Side-chain swaps in a minibinder against MOB kinase activator 2a

The target was MOB kinase activator 2a from Neopterygii.

Target sequence: MGGCHSYPSASKVDSKTPKDINNEKLGINNNNQEVQPYLQQQNVCHSIPNMDVLALAKLPPGVDKSEWLASNTVAFFKHINLFSSALSEFCTPSTCPTACGPKNTVYFWNDDQGRKLKCSAPLYFDYAMSYIQELLTDEEVFPTKAGTKFPNGFVFMVQKVFQLLFRTLAHIYWSHYTETLALGLHPHLNTLFLHLTHFCQQHALLDPEDTEPLQDLIAALEQHGGAPRANADLNNSN

Starting binder sequence: DDDDDDDDDDIIREALEIMFERFFEPLLPSIKRYVDDDDEDVEELRELFRKLIEDLDDDELFEELLKALKKVFKKIRKKIKR

A model of the two together, with the target as the first chain:
């Protein structure tokens, strides 16, 4: 009788902001140019060179799928944790009193008692990273001992982790992209995000509802692959 | 105790090393825009990256890397903010 109480994952996006994004898109009144900065061509075309994220996401022939999932889940957690740490000084309760993503998305945290908490972004993502850390270090969920099988709910737990990791990057794109650009980190962010989405797509880890807030960005990144053209790169050469 | 298990671990480890090395190597140019290459905190960060690639499972080393990274970007934030 699963007395583990509710998971602290309230990670479903189920509320709308007071703003109506559709009205803004339809009512570009004054100037228009309301394309989000992360979708602008000069930004979306940048990625880390020589990094084939599609190949990196693919299960290598002969490798156990659960081991591949487990190792990559740890790696994505560490990468996103490291990347977000570079931006953590810009994410405060005053700048981000709620954990928001694009398209009127607000993230609520489910605590141990099943209550949905509306947190500041730094608190929400601190809860998320702590929750992920606890899962990754639990030998019952992510066994490291030879001969130990992964539990029946393993893929479900991996899905929960990637849902939270996706939300972390979504918040950075939505709320901290100006700082990302100022630091010159947008090629890293684009590559990390595209790698995460390729990995999730190849292994069925996210539902369309999870990715919807950034589906336009996913499409844009896939069309450009990070670089517009070799010829354009040579012209800017530098 | 089959060598196949060692081969799977090697394949996975190599893929993750590529992921970490190719991701983090370009991070240094972003840092160098704001902090000198011989800065003590940047040197510490560089050494921790190098050590982490050799032992990706070292959680204590990873926590040290997080602290070092935050320290470096805190410096950068102050320079941008001024």
């Amino acid at each position: 009788m699963g007395g583990c109480h509710s998971y602290p994952s309230a990670s479903k996006v189920d509320s709308k902001t007071p703003k109506d994004i559709n009205n803004e898109k339809l009512g570009i009144n004054n100037n228009n140019q309301e394309v989000q900065p992360y979708l602008q061509q000069q930004n979306v075309c940048h990625s880390i060179p020589n990094m084939d994220v599609l190949a990196l996401a693919k299960l290598p022939p002969g490798v156990d799928k659960s081991e591949w999932l487990a190792s990559n889940t740890v790696a994505f957690f560490k990468h996103i944790n490291l990347f977000s740490s570079a931006l953590s000084e810009f994410c405060t309760p005053s700048t981000c009193p709620t954990a928001c993503g694009p398209k009127n998305t607000v993230y609520f945290w489910n605590d141990d008692q099943g209550r949905k908490l509306k947190c500041s972004a730094p608190l929400y993502f601190d809860y998320a990273m702590s929750y992920i850390q606890e899962l990754l270090t639990d030998e019952e969920v992510f066994p490291t001992k030879a001969g130990t099988k992964f539990p029946n709910g393993f893929v479900f737990m991996v899905q929960k982790v990637f849902q939270l990791l996706f939300r972390t990057l979504a918040h950075i794109y939505w709320s901290h992209y100006t700082e990302t650009l100022a630091l010159g980190l947008h090629p890293h962010l684009n590559t990390l995000f595209l790698h995460l989405t390729h990995f999730c797509q190849q292994h069925a880890l996210l539902d369309p509802e999870d990715t919807e807030p950034l589906q336009d960005l996913i499409a844009a990144l896939e069309q450009h692959g990070g670089a517009p053209r070799a010829n354009a790169d040579l012209n800017n050469s530098n | 105790d089959d060598d196949d298990d060692d081969d799977d671990d090697d394949i996975i480890r190599e893929a993750l090393e590529i992921m970490f090395e190719r991701f983090f190597e370009p991070l240094l140019p972003s840092i160098k825009r704001y902090v000198d290459d011989d800065d003590e905190d940047v040197e510490e960060l560089r050494e921790l990256f190098r050590k982490l690639i050799e032992d990706l499972d070292d959680d204590e080393l990873f926590e040290e890397l997080l602290k070092a990274l935050k320290k470096v970007f805190k410096k950068i934030r102050k320079k941008i903010k001024r």

All structures and binding effects described here were predicted by computation, and none was measured.

The first trial evaluated I76W, which was predicted to hurt binding severely. In the parent, meaning the best design so far, Ile76 of the binder's third helix lay against target Leu183. With tryptophan there, the complex could not be modelled reliably. The broad indole ring probably needed more room than the site offered, and the swap was discarded.

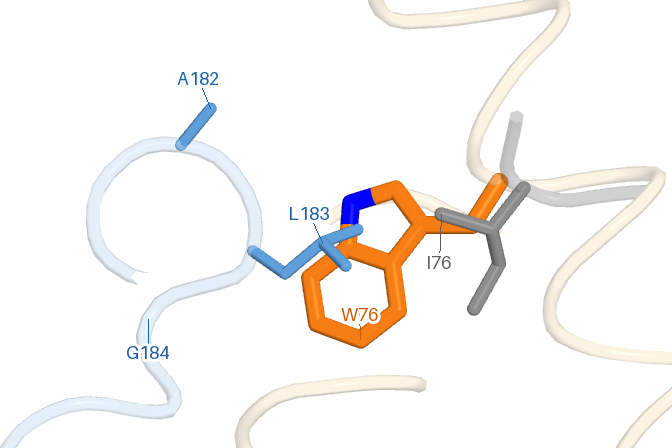
The I76W swap beside target Ala182, Leu183 and Gly184, with the old side chain gray, the new one orange and the target's residues blue. Throughout, dashed lines are the polar contacts of just the one model drawn; the text goes by what most predictions agree on, which may be fewer bonds.

When the binder carried D57Y, its predicted affinity held roughly steady. Asp57, in a binder loop, had only grazed target Lys78, whereas tyrosine formed a hydrogen bond to target Ser71 and rested on Val74. These new contacts brought no clear benefit, and the parent stayed as it was.

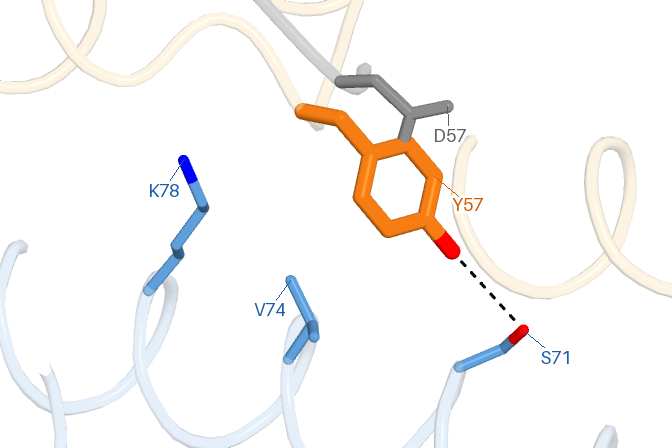
The D57Y swap with target Ser71, Val74 and Lys78.

The F73E form of the binder was predicted to grip the target far less tightly. Phe73, in the third helix, had covered target Ala86 and Leu183, and the glutamate variant found no dependable binding position. Burying a charge against nonpolar side chains is costly, which may explain the result. Phenylalanine was retained.

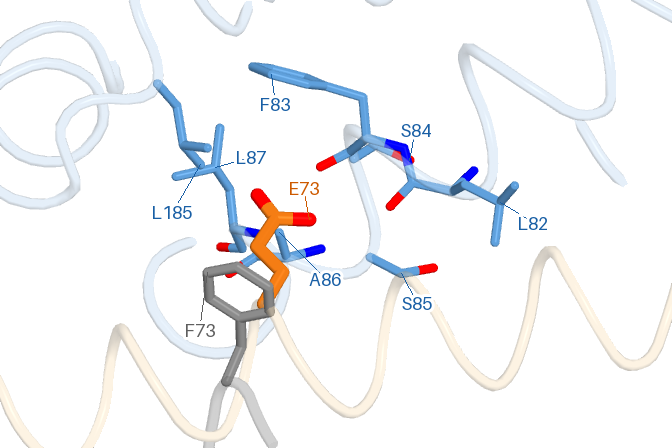
The F73E variant laid onto the parent's pose, near target Leu82, Ser85, Ala86 and Leu185.

The next trial tried K70T, and modelled binding dropped. Lys70 of the third helix had lain along target Ser85, but threonine scarcely reached Ser85 or Glu89. The shorter side chain presumably could not span the gap, and its branching near the backbone is also less suited to a helix. Lysine stayed.

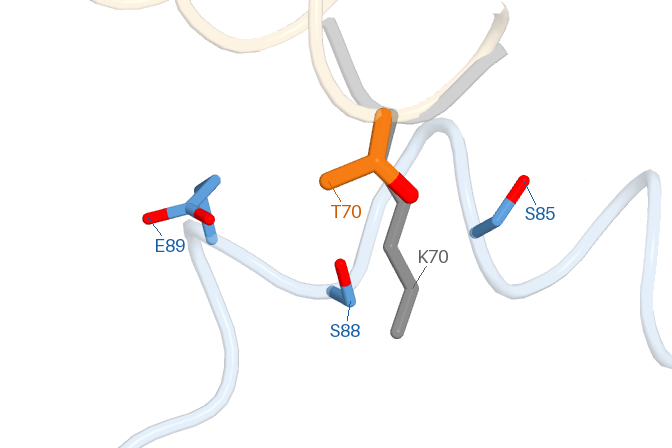
The K70T swap with target Ser85, Ser88 and Glu89.

According to the prediction, L27Q made the binder bind far worse. Leu27, in the first helix, had formed a backbone hydrogen bond to target His188, and the glutamine variant could not be placed on the target with confidence. Glutamine offers the same backbone, so that bond alone did not explain the loss. More likely, a nonpolar side chain was needed to support the helix or the interface, and the parent kept its leucine.

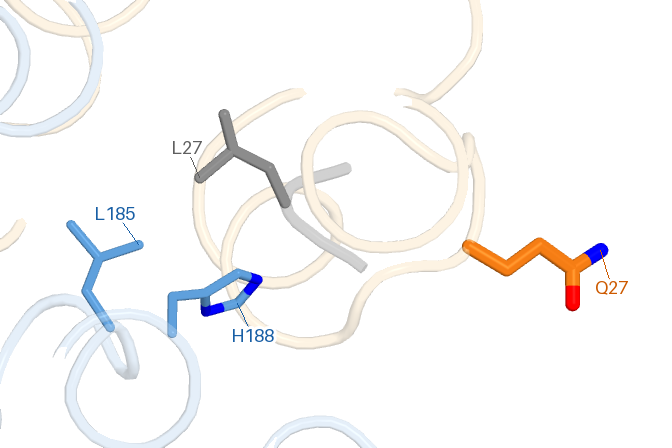
The L27Q variant laid onto the parent's pose, beside target Leu185 and His188.

Binding was next computed for L16H, which helped it. Leu16 of the first helix had rested on target Ser71 and Asn72. Histidine stayed against Asn72, formed a hydrogen bond to it and also touched Ala75, suggesting that a polar ring suited this partly polar surface. Other contacts shifted too: binder Ile12 moved from target Val63 and Glu67 toward Ser71, binder Ala15 left target Trp68, and binder Arg22 gained contact with target Ile48 and a hydrogen bond to the Pro49 backbone. This variant became the parent.

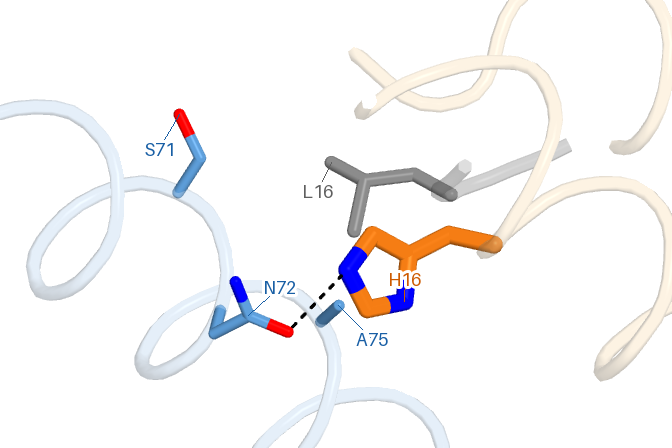
The L16H swap with target Ser71, Asn72 and Ala75.

With F20P in the binder, the expected affinity fell. Phe20, in the first helix, had sat against target His79 and Leu82. Proline made no lasting contact, and binder His16 no longer packed against target Asn72. Besides removing the aromatic ring, proline lacks the amide hydrogen that helps hold a helix together, so either effect could have contributed. The swap was dropped.

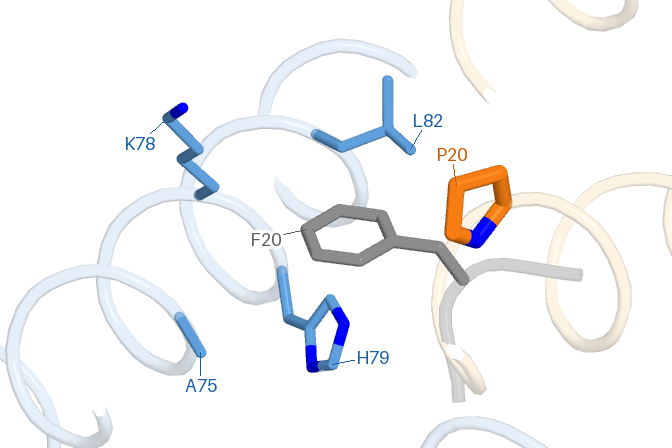
The F20P swap with target Ala75, Lys78, His79 and Leu82.

The form carrying both F23N and L65F gripped the target less tightly in the model. Phe23 of the first helix had nestled among target Leu82, Phe83 and His188, while asparagine merely brushed His79 and His188. At position 65 in the third helix, phenylalanine met target Leu82 just as leucine had. Binder Arg22 also lost its hold on target Ile48 and Pro49. Removal of the ring at 23 seemed the likelier cause, but the trial could not separate the swaps, and neither was kept.

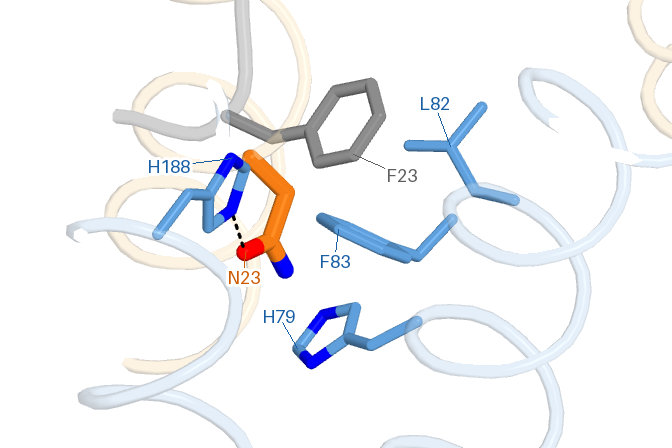
The F23N swap with target His79, Leu82, Phe83 and His188.

F23Y was then tried, and predicted binding rose. In place of the phenylalanine's contacts with target Leu82 and Phe83, tyrosine lay against Ile48, Met51, His79, Thr191 and Leu192, while remaining beside His188. It also formed a hydrogen bond to target His195 and, through its backbone, to His188. The site appeared to favor a large ring with a polar tip, able both to cover nonpolar surface and to pair with a histidine. Tyr23 joined His16 in the new parent.

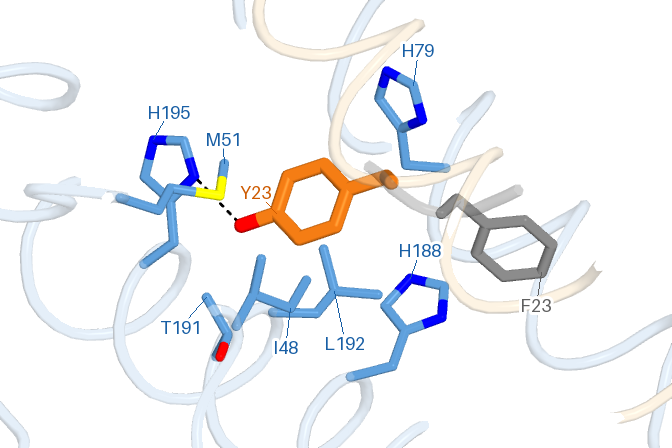
The F23Y swap with target Ile48, Met51, His79, His188, Thr191, Leu192 and His195.

L65T made the binder bind far worse in the calculation. Leu65 had touched target Leu82, and threonine had no persistent contact with the target. That was a small change for so large an effect, so the shorter, polar side chain may also have weakened the packing of the binder's own helices. The parent was unchanged.

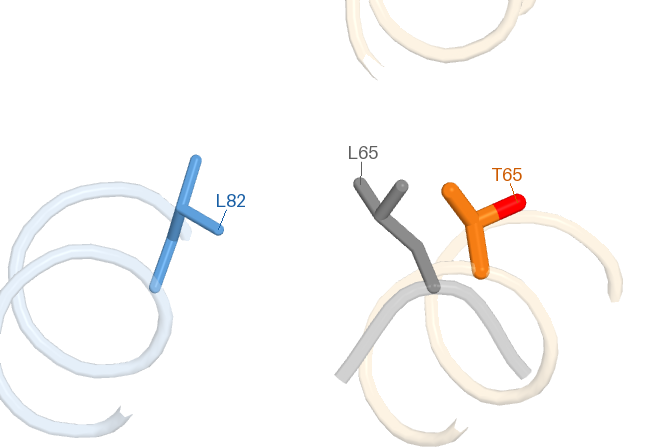
The L65T swap beside target Leu82.

Binding was evaluated for M19Q together with S30A, and the pair was predicted to help greatly. Both positions lay in the first helix. Met19 had rested on target Ala75 and His195, whereas glutamine lay against Leu56 and formed a hydrogen bond to His79. Ser30 had touched target Leu185 and formed a hydrogen bond to the Leu183 backbone; alanine gave up that bond and sat against both leucines.

Elsewhere, binder Phe20 gained contact with target Lys78 and Leu82, while binder Leu65 lost its contact with Leu82, supporting the idea that Leu65 mattered for more than that touch. A polar amide beside a histidine and a helix-favoring methyl group beside leucines were both plausible gains, but neither swap was tested alone. Both passed into the parent.

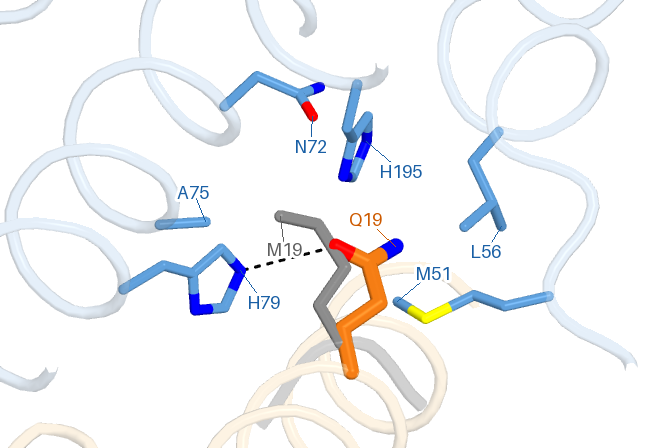
The M19Q swap with target Leu56, Ala75, His79 and His195.

When the binder carried K70R, its computed affinity hardly moved. Arginine kept the lysine's contact with target Ser85 and added a hydrogen bond to it, and binder Ile80 picked up target Ala182. Set beside the earlier threonine result, this suggested that a long, positively charged side chain of either kind would serve. The parent retained lysine.

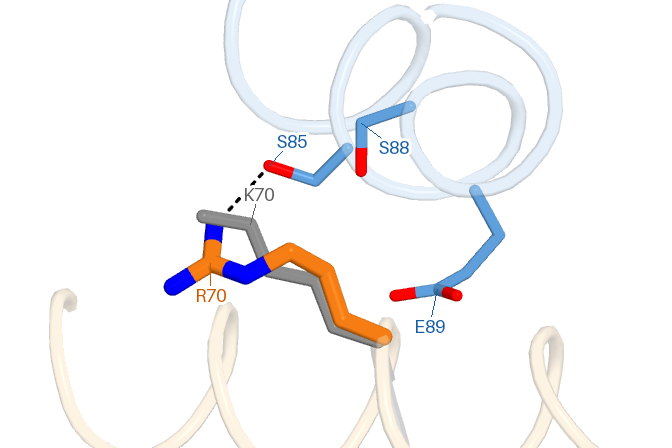
The K70R swap with target Ser85, Ser88 and Glu89.

The P26A form was predicted to grip the target about as tightly as the parent. Pro26 of the first helix had leaned on target His188, and alanine touched both His188 and Ile48. Meanwhile, binder Tyr23 lost its backbone hydrogen bond to His188, and binder Phe20 and Tyr34 lost contact with target His79 and Leu183, respectively. The proline ring seemed dispensable, but the swap offered no advantage and was not adopted.

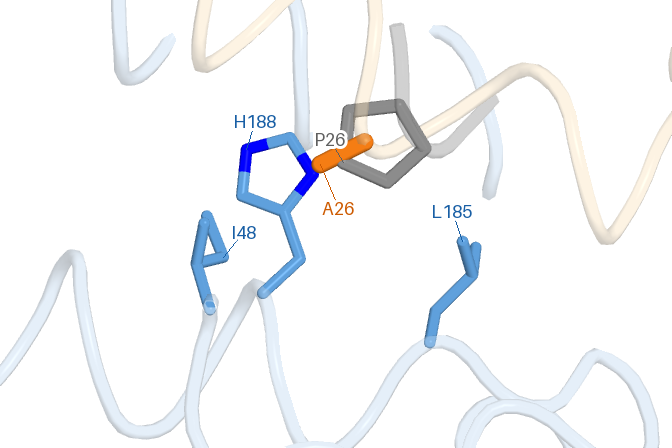
The P26A swap with target Ile48, Leu185 and His188.

Another trial tried E63N, and modelled binding held steady. Glu63, in the third helix, had only skimmed target Gln133, and asparagine did the same. The charge at this marginal position apparently mattered little, and the parent stood.

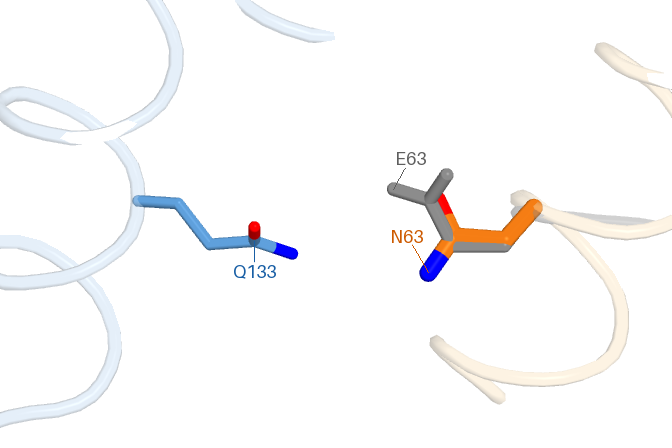
The E63N swap beside target Gln133.

Combining A15M with E63N made the binder bind no differently, as far as the prediction could tell. Ala15 of the first helix had no stable contact in the parent, while the longer methionine reached target Trp68. Asn63 made no steady contact, and binder His16 gained a hydrogen bond to target Ser71. Since E63N alone had been neutral, the methionine probably added little despite meeting an aromatic ring. Neither swap was carried forward.

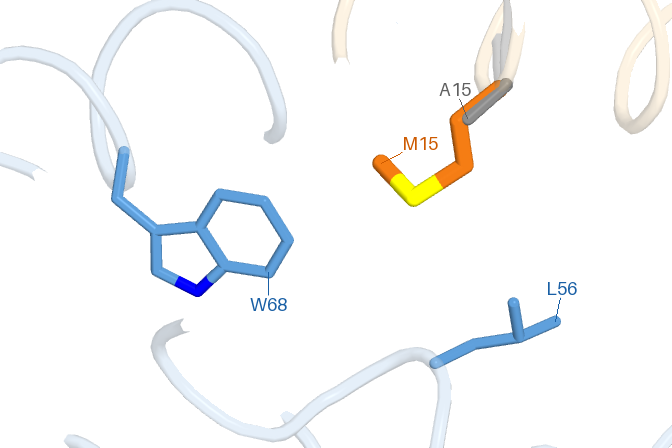
The A15M swap with target Leu56 and Trp68.

Binding was computed for L66I, which neither clearly helped nor hurt it. Leu66 of the third helix had lain on target Asn81 and Leu82, and isoleucine kept these contacts while adding Ser85. The site seemed to accept either shape of a medium-sized nonpolar side chain, and leucine remained.

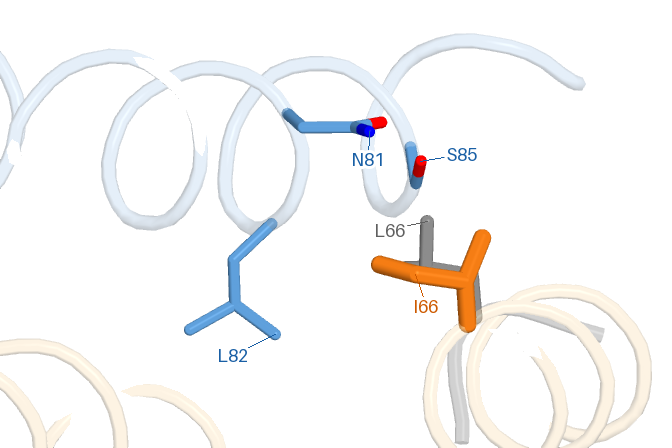
The L66I swap with target Asn81, Leu82 and Ser85.

With L69F in the binder, the predicted affinity fell sharply. Phenylalanine touched the same target residues as Leu69 of the third helix had, namely Leu82, Ser85 and Ala86. The changes appeared in the first helix, where binder Phe20 lost target Lys78 and Leu82, and binder Arg22 lost its hydrogen bond to the target's Pro49 backbone. New contacts from binder Ile11 and Tyr23 did not compensate. The larger ring may have crowded the shared surface around Leu82 and displaced its neighbors, and the swap was rejected.

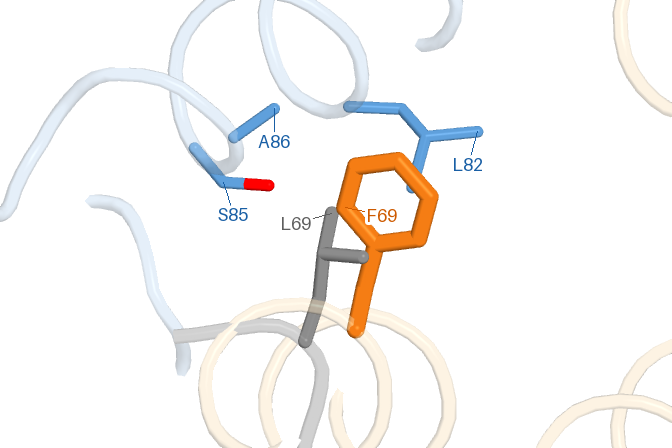
The L69F swap with target Leu82, Ser85 and Ala86.

The best design overall carried L16H, M19Q, F23Y and S30A, all in the first helix. It was predicted to bind far better than the starting binder, and its interface was modelled with confidence.

Final binder sequence: DDDDDDDDDDIIREAHEIQFERYFEPLLPAIKRYVDDDDEDVEELRELFRKLIEDLDDDELFEELLKALKKVFKKIRKKIKR

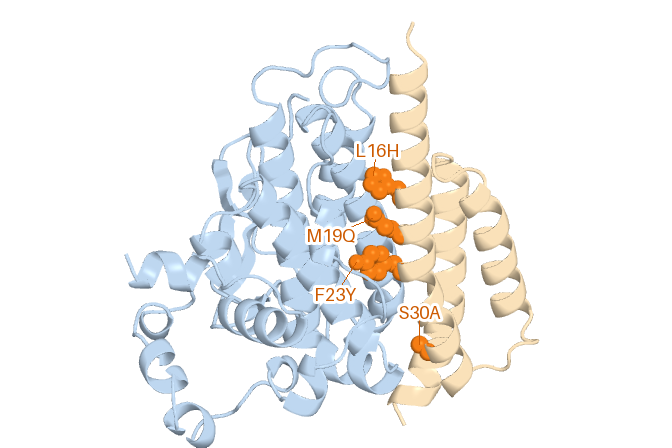
The whole final complex, with the target pale blue, the binder pale orange and the side chains that differ from the start shown as orange spheres.

For this target, the predictions favored a nonpolar center with well-placed polar partners. Binder Phe20, Phe24, Leu27, Leu66 and Leu69 gathered around target Leu82, while binder Phe73, Ile76 and Ile80 covered target Leu183. Along the first helix, the favored side chains were histidine at 16 by target Asn72, and tyrosine at 23 reaching target His195. Glutamine at 19 by target His79 and alanine at 30 against target Leu183 and Leu185 were favored as a pair. Position 70 suited a long lysine or arginine. Binder Arg22, bonded to the backbone of the target's Pro49 and Asn50, and binder Arg77, in a salt bridge with target Glu89, also held the modelled interface, though neither was varied.

The predictions argued against polar or charged replacements at binder positions 27, 65 and 73, bulky rings at 69 and 76, proline at 20, threonine at 70 and, less certainly, asparagine at 23. The swaps tried at 15, 26, 57, 63 and 66 made little difference, even where they added contacts. What the models favored was a side chain matched to its site in both size and polarity.